User: What chemical problem does this site on the Actinomycetota rhodanese domain-containing protein pose for an antibody Fv?

Model: The surface is largely helical and mixes oily side chains with charged and amide groups, so a binder has to cover the former while leaving the latter partners or water. All structures and outcomes here are computed, and none has been tested experimentally.

User: I number each chain sequentially.

The target is: MALGINNSPSIEPEQLEKLIQDGFKLIDVREQDEWNAGHHKSAEHIPMGMITDNMNKFKDSEKYIFVCRSGARSGRVTNFIASQDIESYNLSGGMKELQNFTEKIFNSEGNPGQII

The starting Fv, our first template, is: VH: EVQLVQSGAEVKKPGSSVKVSCKASGYTFDTQPYHWVRQAPGQGLEWIGYILEYLGVTKYAQKFQGRVTLTSDKSTSTAYMELSSLRSEDTAVYYCARGLGRNQAFAVWGQGTTVTVSS VL: DIQMTQSPSSLSASVGDRVTITCRASEHIENYLSWYQQKPGKVPKLLIYNAKSLQEGVPSRFSGSGSGTDFTLTISSLQPEDVATYYCQHGYRSPLTFGQGTRLEIK

Here is the predicted structure of the unmutated complex.
Amino acid sequence: MALGINNSPSIEPEQLEKLIQDGFKLIDVREQDEWNAGHHKSAEHIPMGMITDNMNKFKDSEKYIFVCRSGARSGRVTNFIASQDIESYNLSGGMKELQNFTEKIFNSEGNPGQII
Amino acid sequence: EVQLVQSGAEVKKPGSSVKVSCKASGYTFDTQPYHWVRQAPGQGLEWIGYILEYLGVTKYAQKFQGRVTLTSDKSTSTAYMELSSLRSEDTAVYYCARGLGRNQAFAVWGQGTTVTVSS
Amino acid sequence: DIQMTQSPSSLSASVGDRVTITCRASEHIENYLSWYQQKPGKVPKLLIYNAKSLQEGVPSRFSGSGSGTDFTLTISSLQPEDVATYYCQHGYRSPLTFGQGTRLEIK
């Protein structure tokens, strides 16, 4: 399968909450400092550099939404995971855009977070 | 068909470095990592690390951390392994190999590059 | 790191014999286990992946079994060309590791 660098499957931020309720798993691929500053409360953290070491955690029966700061890193991760026949989507606009559509952004101390 | 062709044999002195190349033939965009594995004379197979060009990710076995550098050049479909501060115990055949999907089984192997470290 | 222990280290058998080689992982690795054959002077060749799946082009006398921590490679009827060293390898997470190898010879 040829993967287009700029054409990852995607969803829009306003769809996220419904998709999470429908069982989609949100994976944040940003670095630890970005995650610590502010992340979606339903997200699991797997930095992009750890994705290949955590492949055994991705299940064929699950659906994944990948997010980074702006969508570029997570778009690459989405295409990579999709090439393994795992249903996955990039969150368009990343955490920068998502923060405008949710109140569920918290830092690692459990307080309101910031997207950096 | 994917093939992996490696650079030729090297003879090196202790303390120097070696850089081995691994060229994938044909233009096929893919997301499989290039793994590096070595085998000292009469010994078993030892995993060194991998580079996944598509994501820009590299991983190294702890034993080689700090001495090995894996790089790649997507324009030439070539991966490189550089091992520094060579010792006699680094004498081995060095292979590149490509994994299969999520299980990281090595279906395609380069022909191997013999590196001999002697004074 | 996950350690892979093969047994036996060497084995001598007659043509036609059923041969088994075992591999134990120090941790549960599900089915992320591969088997390789390496003939003298040759590069390793993938035989089995996902613990039990036969690689294309590999004779059907080779089979793999097991899951979790205990795995077996079986040659149902040994042939002269099967003289080689056999390695298991886990692909569960980095670092990937190989078993120490099992040398198989013909009596």
């Amino acid at each position: 399968m040829a993967l287009g660098i700029n054409n990852s499957p995607s969803i829009e931020p306003e769809q996220l909450e419904k998709l999470i309720q429908d069982g989609f798993k949100l994976i944040d691929v940003r670095e630890q400092d970005e995650w610590n500053a502010g992340h979606h409360k339903s997200a699991e953290h797997i930095p992009m550099g750890m994705i290949t070491d955590n492949m055994n955690k991705f299940k064929d029966s699950e659906k994944y939404i990948f997010v980074c700061r702006s969508g570029a890193r997570s778009g690459r991760v989405t295409n990579f995971i999709a090439s393994q026949d795992i249903e996955s989507y990039n969150l368009s606009g990343g955490m920068k855009e998502l923060q405008n559509f949710t109140e569920k952004i918290f830092n690692s101390e459990g307080n309101p977070g910031q997207i950096i | 068909e994917v093939q992996l062709v490696q650079s030729g044999a090297e003879v090196k002195k202790p303390g120097s470095s070696v850089k081995v190349s691994c060229k994938a033939s044909g233009y096929t965009f893919d997301t499989q990592p290039y793994h590096w594995v070595r085998q000292a004379p009469g010994q078993g197979l030892e995993w060194i690390g991998y580079i996944l060009e598509y994501l820009g990710v590299t991983k190294y076995a702890q034993k080689f951390q700090g001495r090995v550098t894996l790089t790649s050049d997507k324009s030439t479909s070539t991966a490189y392994m550089e091992l520094s501060s060579l010792r006699s115990e680094d004498t081995a055949v060095y292979y590149c190999a490509r994994g299969l999907g999520r299980n990281q089984a090595f279906a395609v192997w380069g022909q191997g590059t013999t590196v001999t470290v002697s004074s | 790191d996950i350690q892979m222990t093969q047994s036996p280290s060497s084995l001598s058998a007659s043509v036609g014999d059923r041969v088994t080689i075992t591999c134990r992982a120090s941790e549960h690795i599900e089915n992320y286990l591969s088997w390789y054959q390496q003939k003298p002077g040759k590069v390793p060749k993938l035989l089995i992946y996902n613990a039990k799946s036969l690689q294309e082009g590999v004779p059907s006398r080779f089979s793999g079994s097991g899951s979790g921590t205990d795995f077996t490679l079986t040659i149902s009827s040994l042939q002269p060309e099967d003289v080689a060293t056999y390695y298991c390898q886990h692909g569960y997470r980095s670092p990937l590791t190989f078993g120490q190898g099992t040398r198989l010879e013909i009596k």

What does heavy-chain L55A do?

Model: L55 lies against the target's R76, V77 and F80. The predicted effect is strongly negative. The model finds no reliable binding arrangement, probably because alanine is too short to cover that patch.

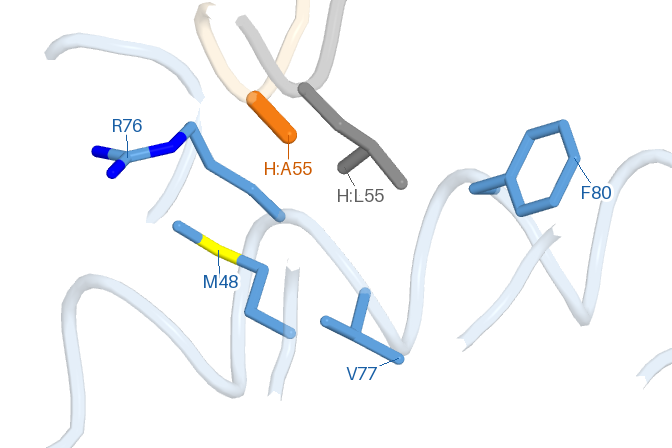
Heavy-chain L55A near target M48, R76, V77 and F80, with the old side chain gray, the new one orange and target residues blue. Throughout, dashed lines are the polar contacts of just the one model drawn; the description keeps to bonds found in a majority of the models.

User: And light-chain Y32L?

Model: Y32, in CDR-L1, rests on target N56. This design is expected to be a weaker binder. Leucine only grazes N56, suggesting that a flat ring reaches the amide better.

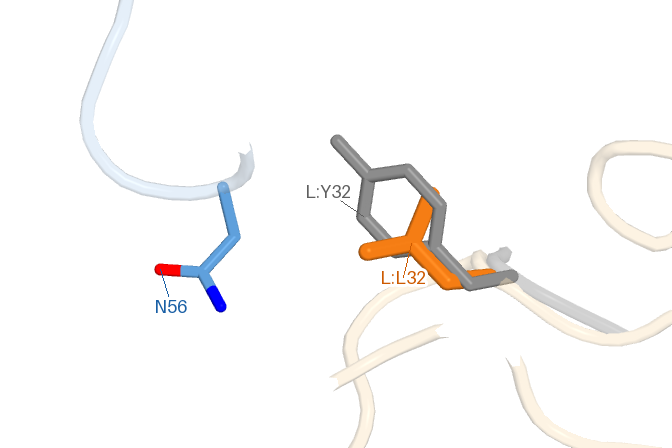
Light-chain Y32L beside target N56.

User: What about heavy-chain L52R?

Model: L52, in CDR-H2, sits against target F80. A much weaker binder is expected. No dependable pose emerges; a long, charged side chain likely fits poorly in this oily spot.

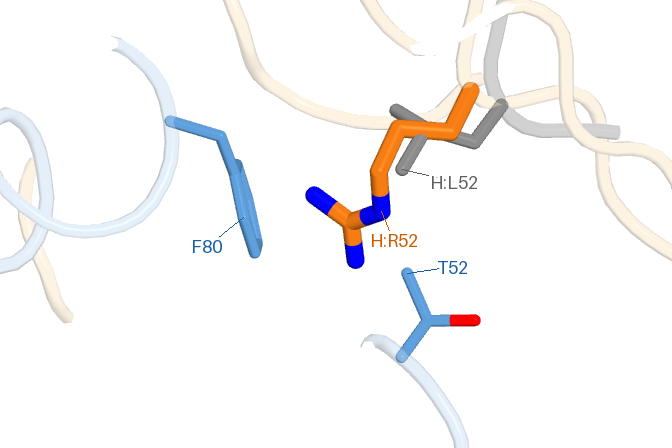
Heavy-chain L52R near target T52 and F80.

User: How do heavy-chain V57I and light-chain S94Y fare together?

Model: V57 touches target G49, and S94 hydrogen-bonds to target D53. The predicted effect is positive, making this the template. I57 stays on G49 and Y94 leans on target T52. Heavy-chain T31, K59 and R102 lose contacts with F80, the G49 backbone and M55, respectively. Added nonpolar coverage may help, but this design cannot separate the swaps.

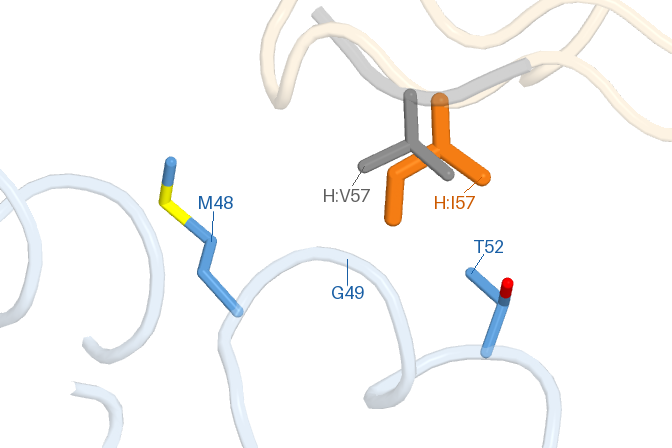
Heavy-chain V57I near target M48, G49 and T52.

User: And heavy-chain Y54L with light-chain Y92D?

Model: Y54 touches target I5, R76, N79 and F80, hydrogen-bonding to N79. Y92 lies on target N56 and bonds to it through its backbone. Together the swaps have a negative predicted effect. L54 contacts R76 and F80, while D92 has no steady partner, though heavy-chain L55 gains target I51. Losing either tyrosine's contacts could be responsible.

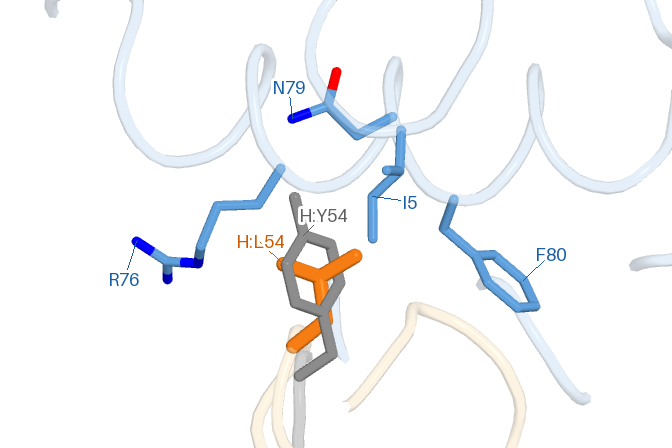
Heavy-chain Y54L near target I5, R76, N79 and F80.

User: What happens with heavy-chain P33L?

Model: P33, in CDR-H1, makes no steady target contact. The design is expected to be a stronger binder and becomes the template. Leucine reaches target F80, plausibly shielding more of the ring from water.

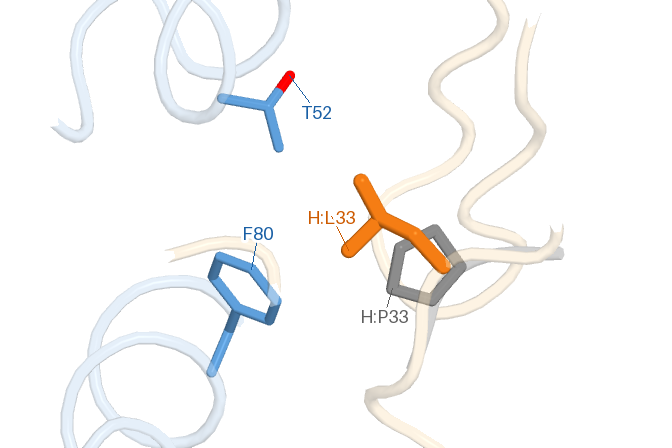
Heavy-chain P33L near target T52 and F80.

User: How about heavy-chain L55D?

Model: L55 still covers target R76, V77 and F80. The predicted effect is sharply negative, and the model cannot place the Fv reliably. Although R76 offers an opposite charge, burying a carboxylate beside V77 and F80 is probably too costly.

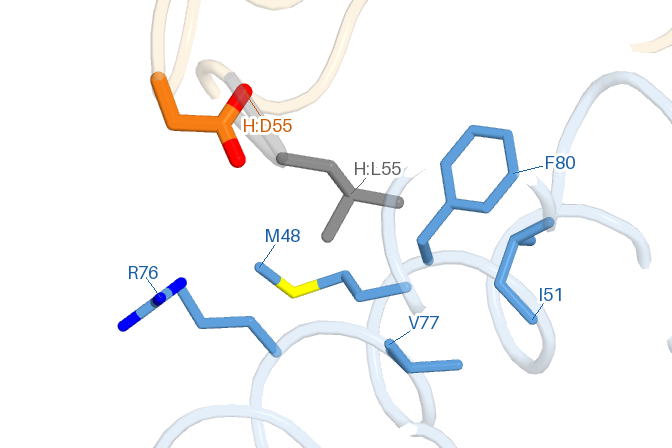
Heavy-chain L55D, laid onto the template's pose, near target M48, I51, R76, V77 and F80.

User: And heavy-chain L52V?

Model: L52 contacts target F80. This design is expected to be a far weaker binder. Valine still touches F80 and heavy-chain L55 gains target M48, but heavy-chain R102 loses its hydrogen bond to the target's Q84 backbone. These changes hardly explain so large a drop; leucine's length and shape may matter.

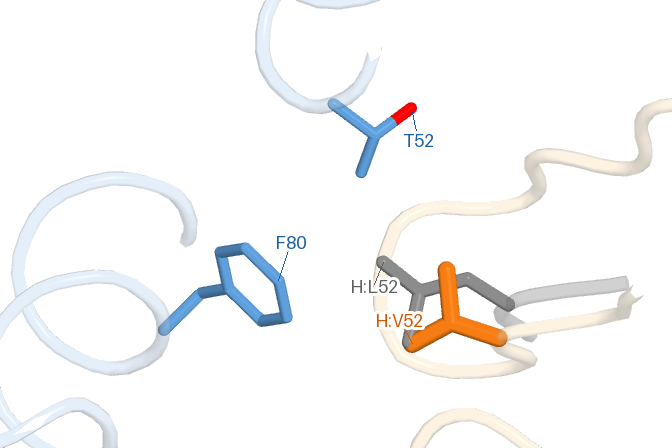
Heavy-chain L52V near target T52 and F80.

User: What about heavy-chain L52H plus K59Q?

Model: L52 meets target F80, and K59 forms a salt bridge with target D53. The pair's predicted effect is strongly negative, with no trustworthy pose. A polar ring beside F80, the missing charge, or both could be the cause.

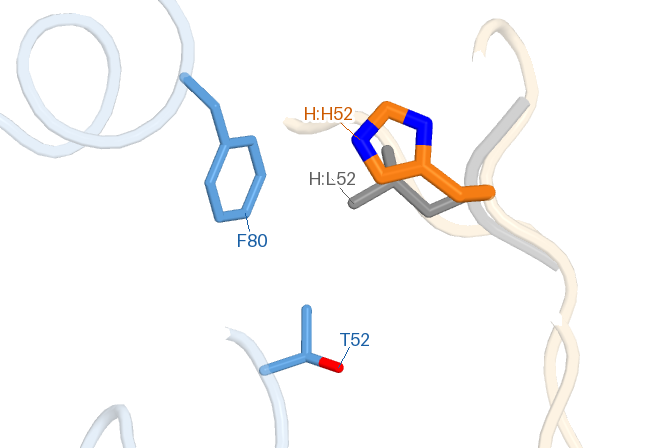
Heavy-chain L52H, laid onto the template's pose, near target T52 and F80.

User: How does heavy-chain I57Y do?

Model: I57 rests on target G49. A much weaker binder is expected. Tyrosine touches M48 and G49 and hydrogen-bonds to the G49 backbone, but heavy-chain L55 loses target V77 and heavy-chain R102 loses its hold on Q84. The bulky ring seems to shift the Fv at its neighbors' expense.

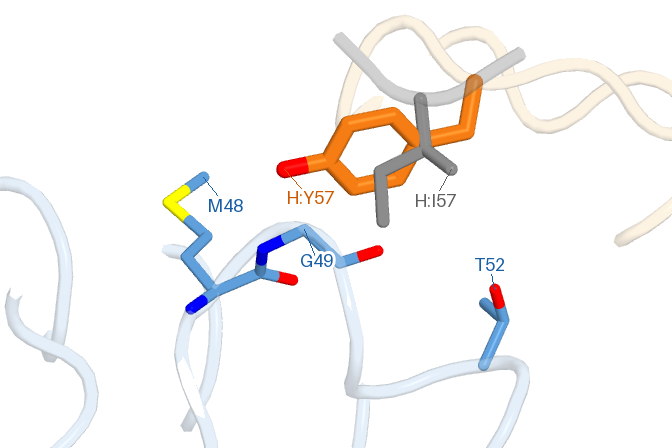
Heavy-chain I57Y near target M48, G49 and T52.

User: And heavy-chain L33I?

Model: L33 lies against target F80. The predicted effect is neutral, so the template stands. Isoleucine also reaches F80, while heavy-chain L55 gains target M48 and heavy-chain R102 loses its packing against Q84. Either aliphatic shape apparently serves.

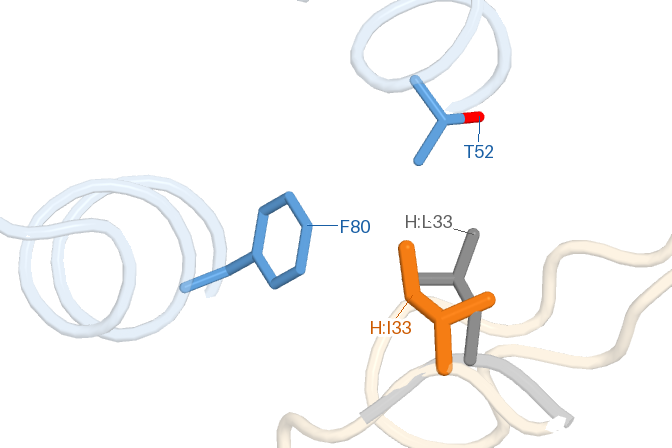
Heavy-chain L33I near target T52 and F80.

User: What does heavy-chain L100R do?

Model: L100, in CDR-H3, only brushes target Q84. Predicted binding is essentially unchanged, and the template keeps leucine. Arginine lies along Q84, hydrogen-bonds to the S83 and Q84 backbones and forms a salt bridge with D85. These bonds may merely repay the cost of displacing water.

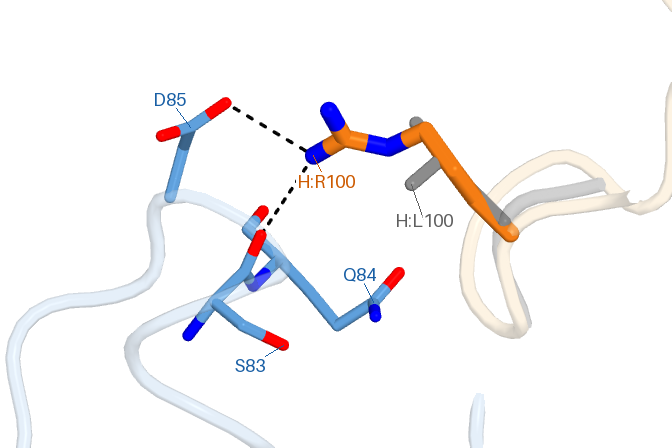
Heavy-chain L100R near target S83, Q84 and D85.

User: And heavy-chain L55K?

Model: L55 sits on target R76, V77 and F80. The predicted effect is heavily negative. No credible pose results, likely because lysine brings charge onto an oily patch next to positive R76. Like alanine and aspartate, it cannot supply leucine's nonpolar bulk.

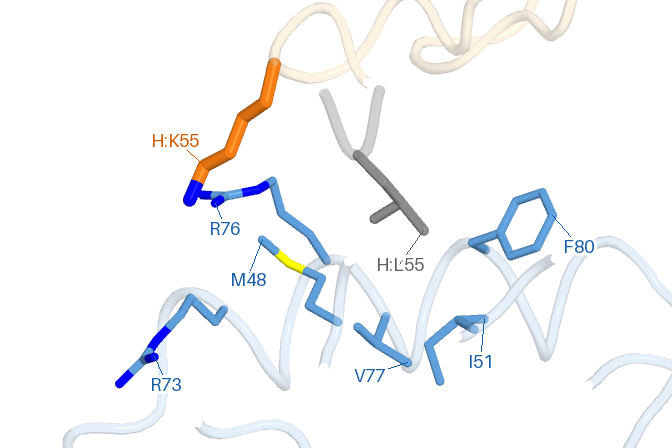
Heavy-chain L55K, laid onto the template's pose, near target M48, I51, R73, R76, V77 and F80.

User: How about heavy-chain Y54I?

Model: In this template, Y54 touches target R76 and N79, hydrogen-bonding to N79. The design is expected to be a stronger binder, so it becomes the template. I54 lies against R76 and bonds to it through its backbone. Heavy-chain L55 gains target M48 and I51, while light-chain Y92 stops leaning on N56. A smaller neighbor may let L55 settle deeper. The N79 bond looks dispensable, so the earlier Y54L design may have suffered from Y92D or from leucine's different shape.

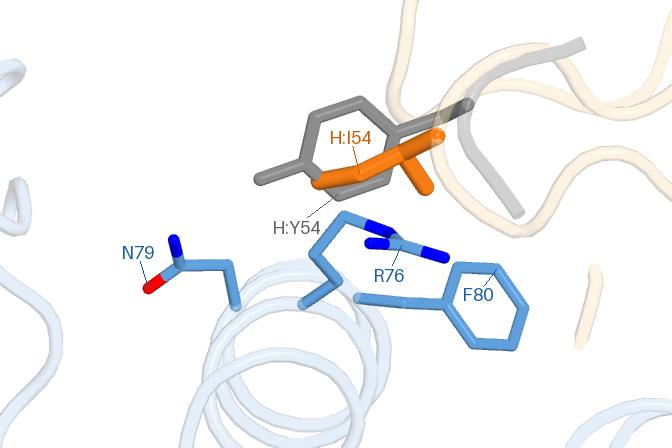
Heavy-chain Y54I near target R76, N79 and F80.

User: And light-chain Y94S?

Model: Y94 rests on target T52. The predicted effect is neutral, and the template retains tyrosine. Serine just skims D53, while heavy-chain R102 regains target M55 and light-chain Y92 regains N56. This suggests V57I drove the earlier paired gain, although the background has since changed.

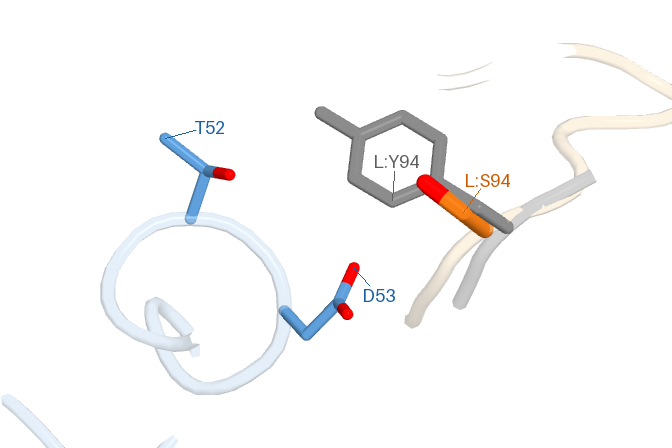
Light-chain Y94S near target T52 and D53.

User: Which design is best overall?

Model: The one carrying heavy-chain P33L, Y54I and V57I with light-chain S94Y. It has a confidently modelled interface and is expected to be a much stronger binder than the start.

Its sequence is: VH: EVQLVQSGAEVKKPGSSVKVSCKASGYTFDTQLYHWVRQAPGQGLEWIGYILEILGITKYAQKFQGRVTLTSDKSTSTAYMELSSLRSEDTAVYYCARGLGRNQAFAVWGQGTTVTVSS VL: DIQMTQSPSSLSASVGDRVTITCRASEHIENYLSWYQQKPGKVPKLLIYNAKSLQEGVPSRFSGSGSGTDFTLTISSLQPEDVATYYCQHGYRYPLTFGQGTRLEIK

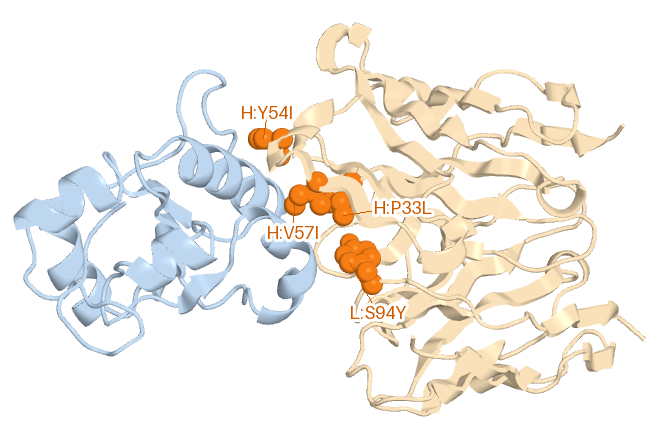
The final complex, with the target pale blue, the binder pale orange and side chains differing from the start as orange spheres.

User: What does this target want from a binder?

Model: The predictions favor a closely fitted aliphatic core from the heavy chain. L55 covers target M48, I51, R76, V77 and F80, while L52 and leucine or isoleucine at 33 also meet F80. Isoleucine suits 54, against R76, and 57, over G49.

Around that core, heavy-chain K59 and R102 pair with target D53 and D60, G101 and R102 hydrogen-bond to Q84, and Y50 bonds to T52, though none is tested alone. On the light chain, tyrosine is preferred to leucine at 32, against N56, while 94 accepts serine or tyrosine.

The predictions disfavor charged or shorter side chains at heavy-chain 52 and 55, and a bulky ring at 57. Extra polar bonds, as at heavy-chain 100, need not improve predicted binding.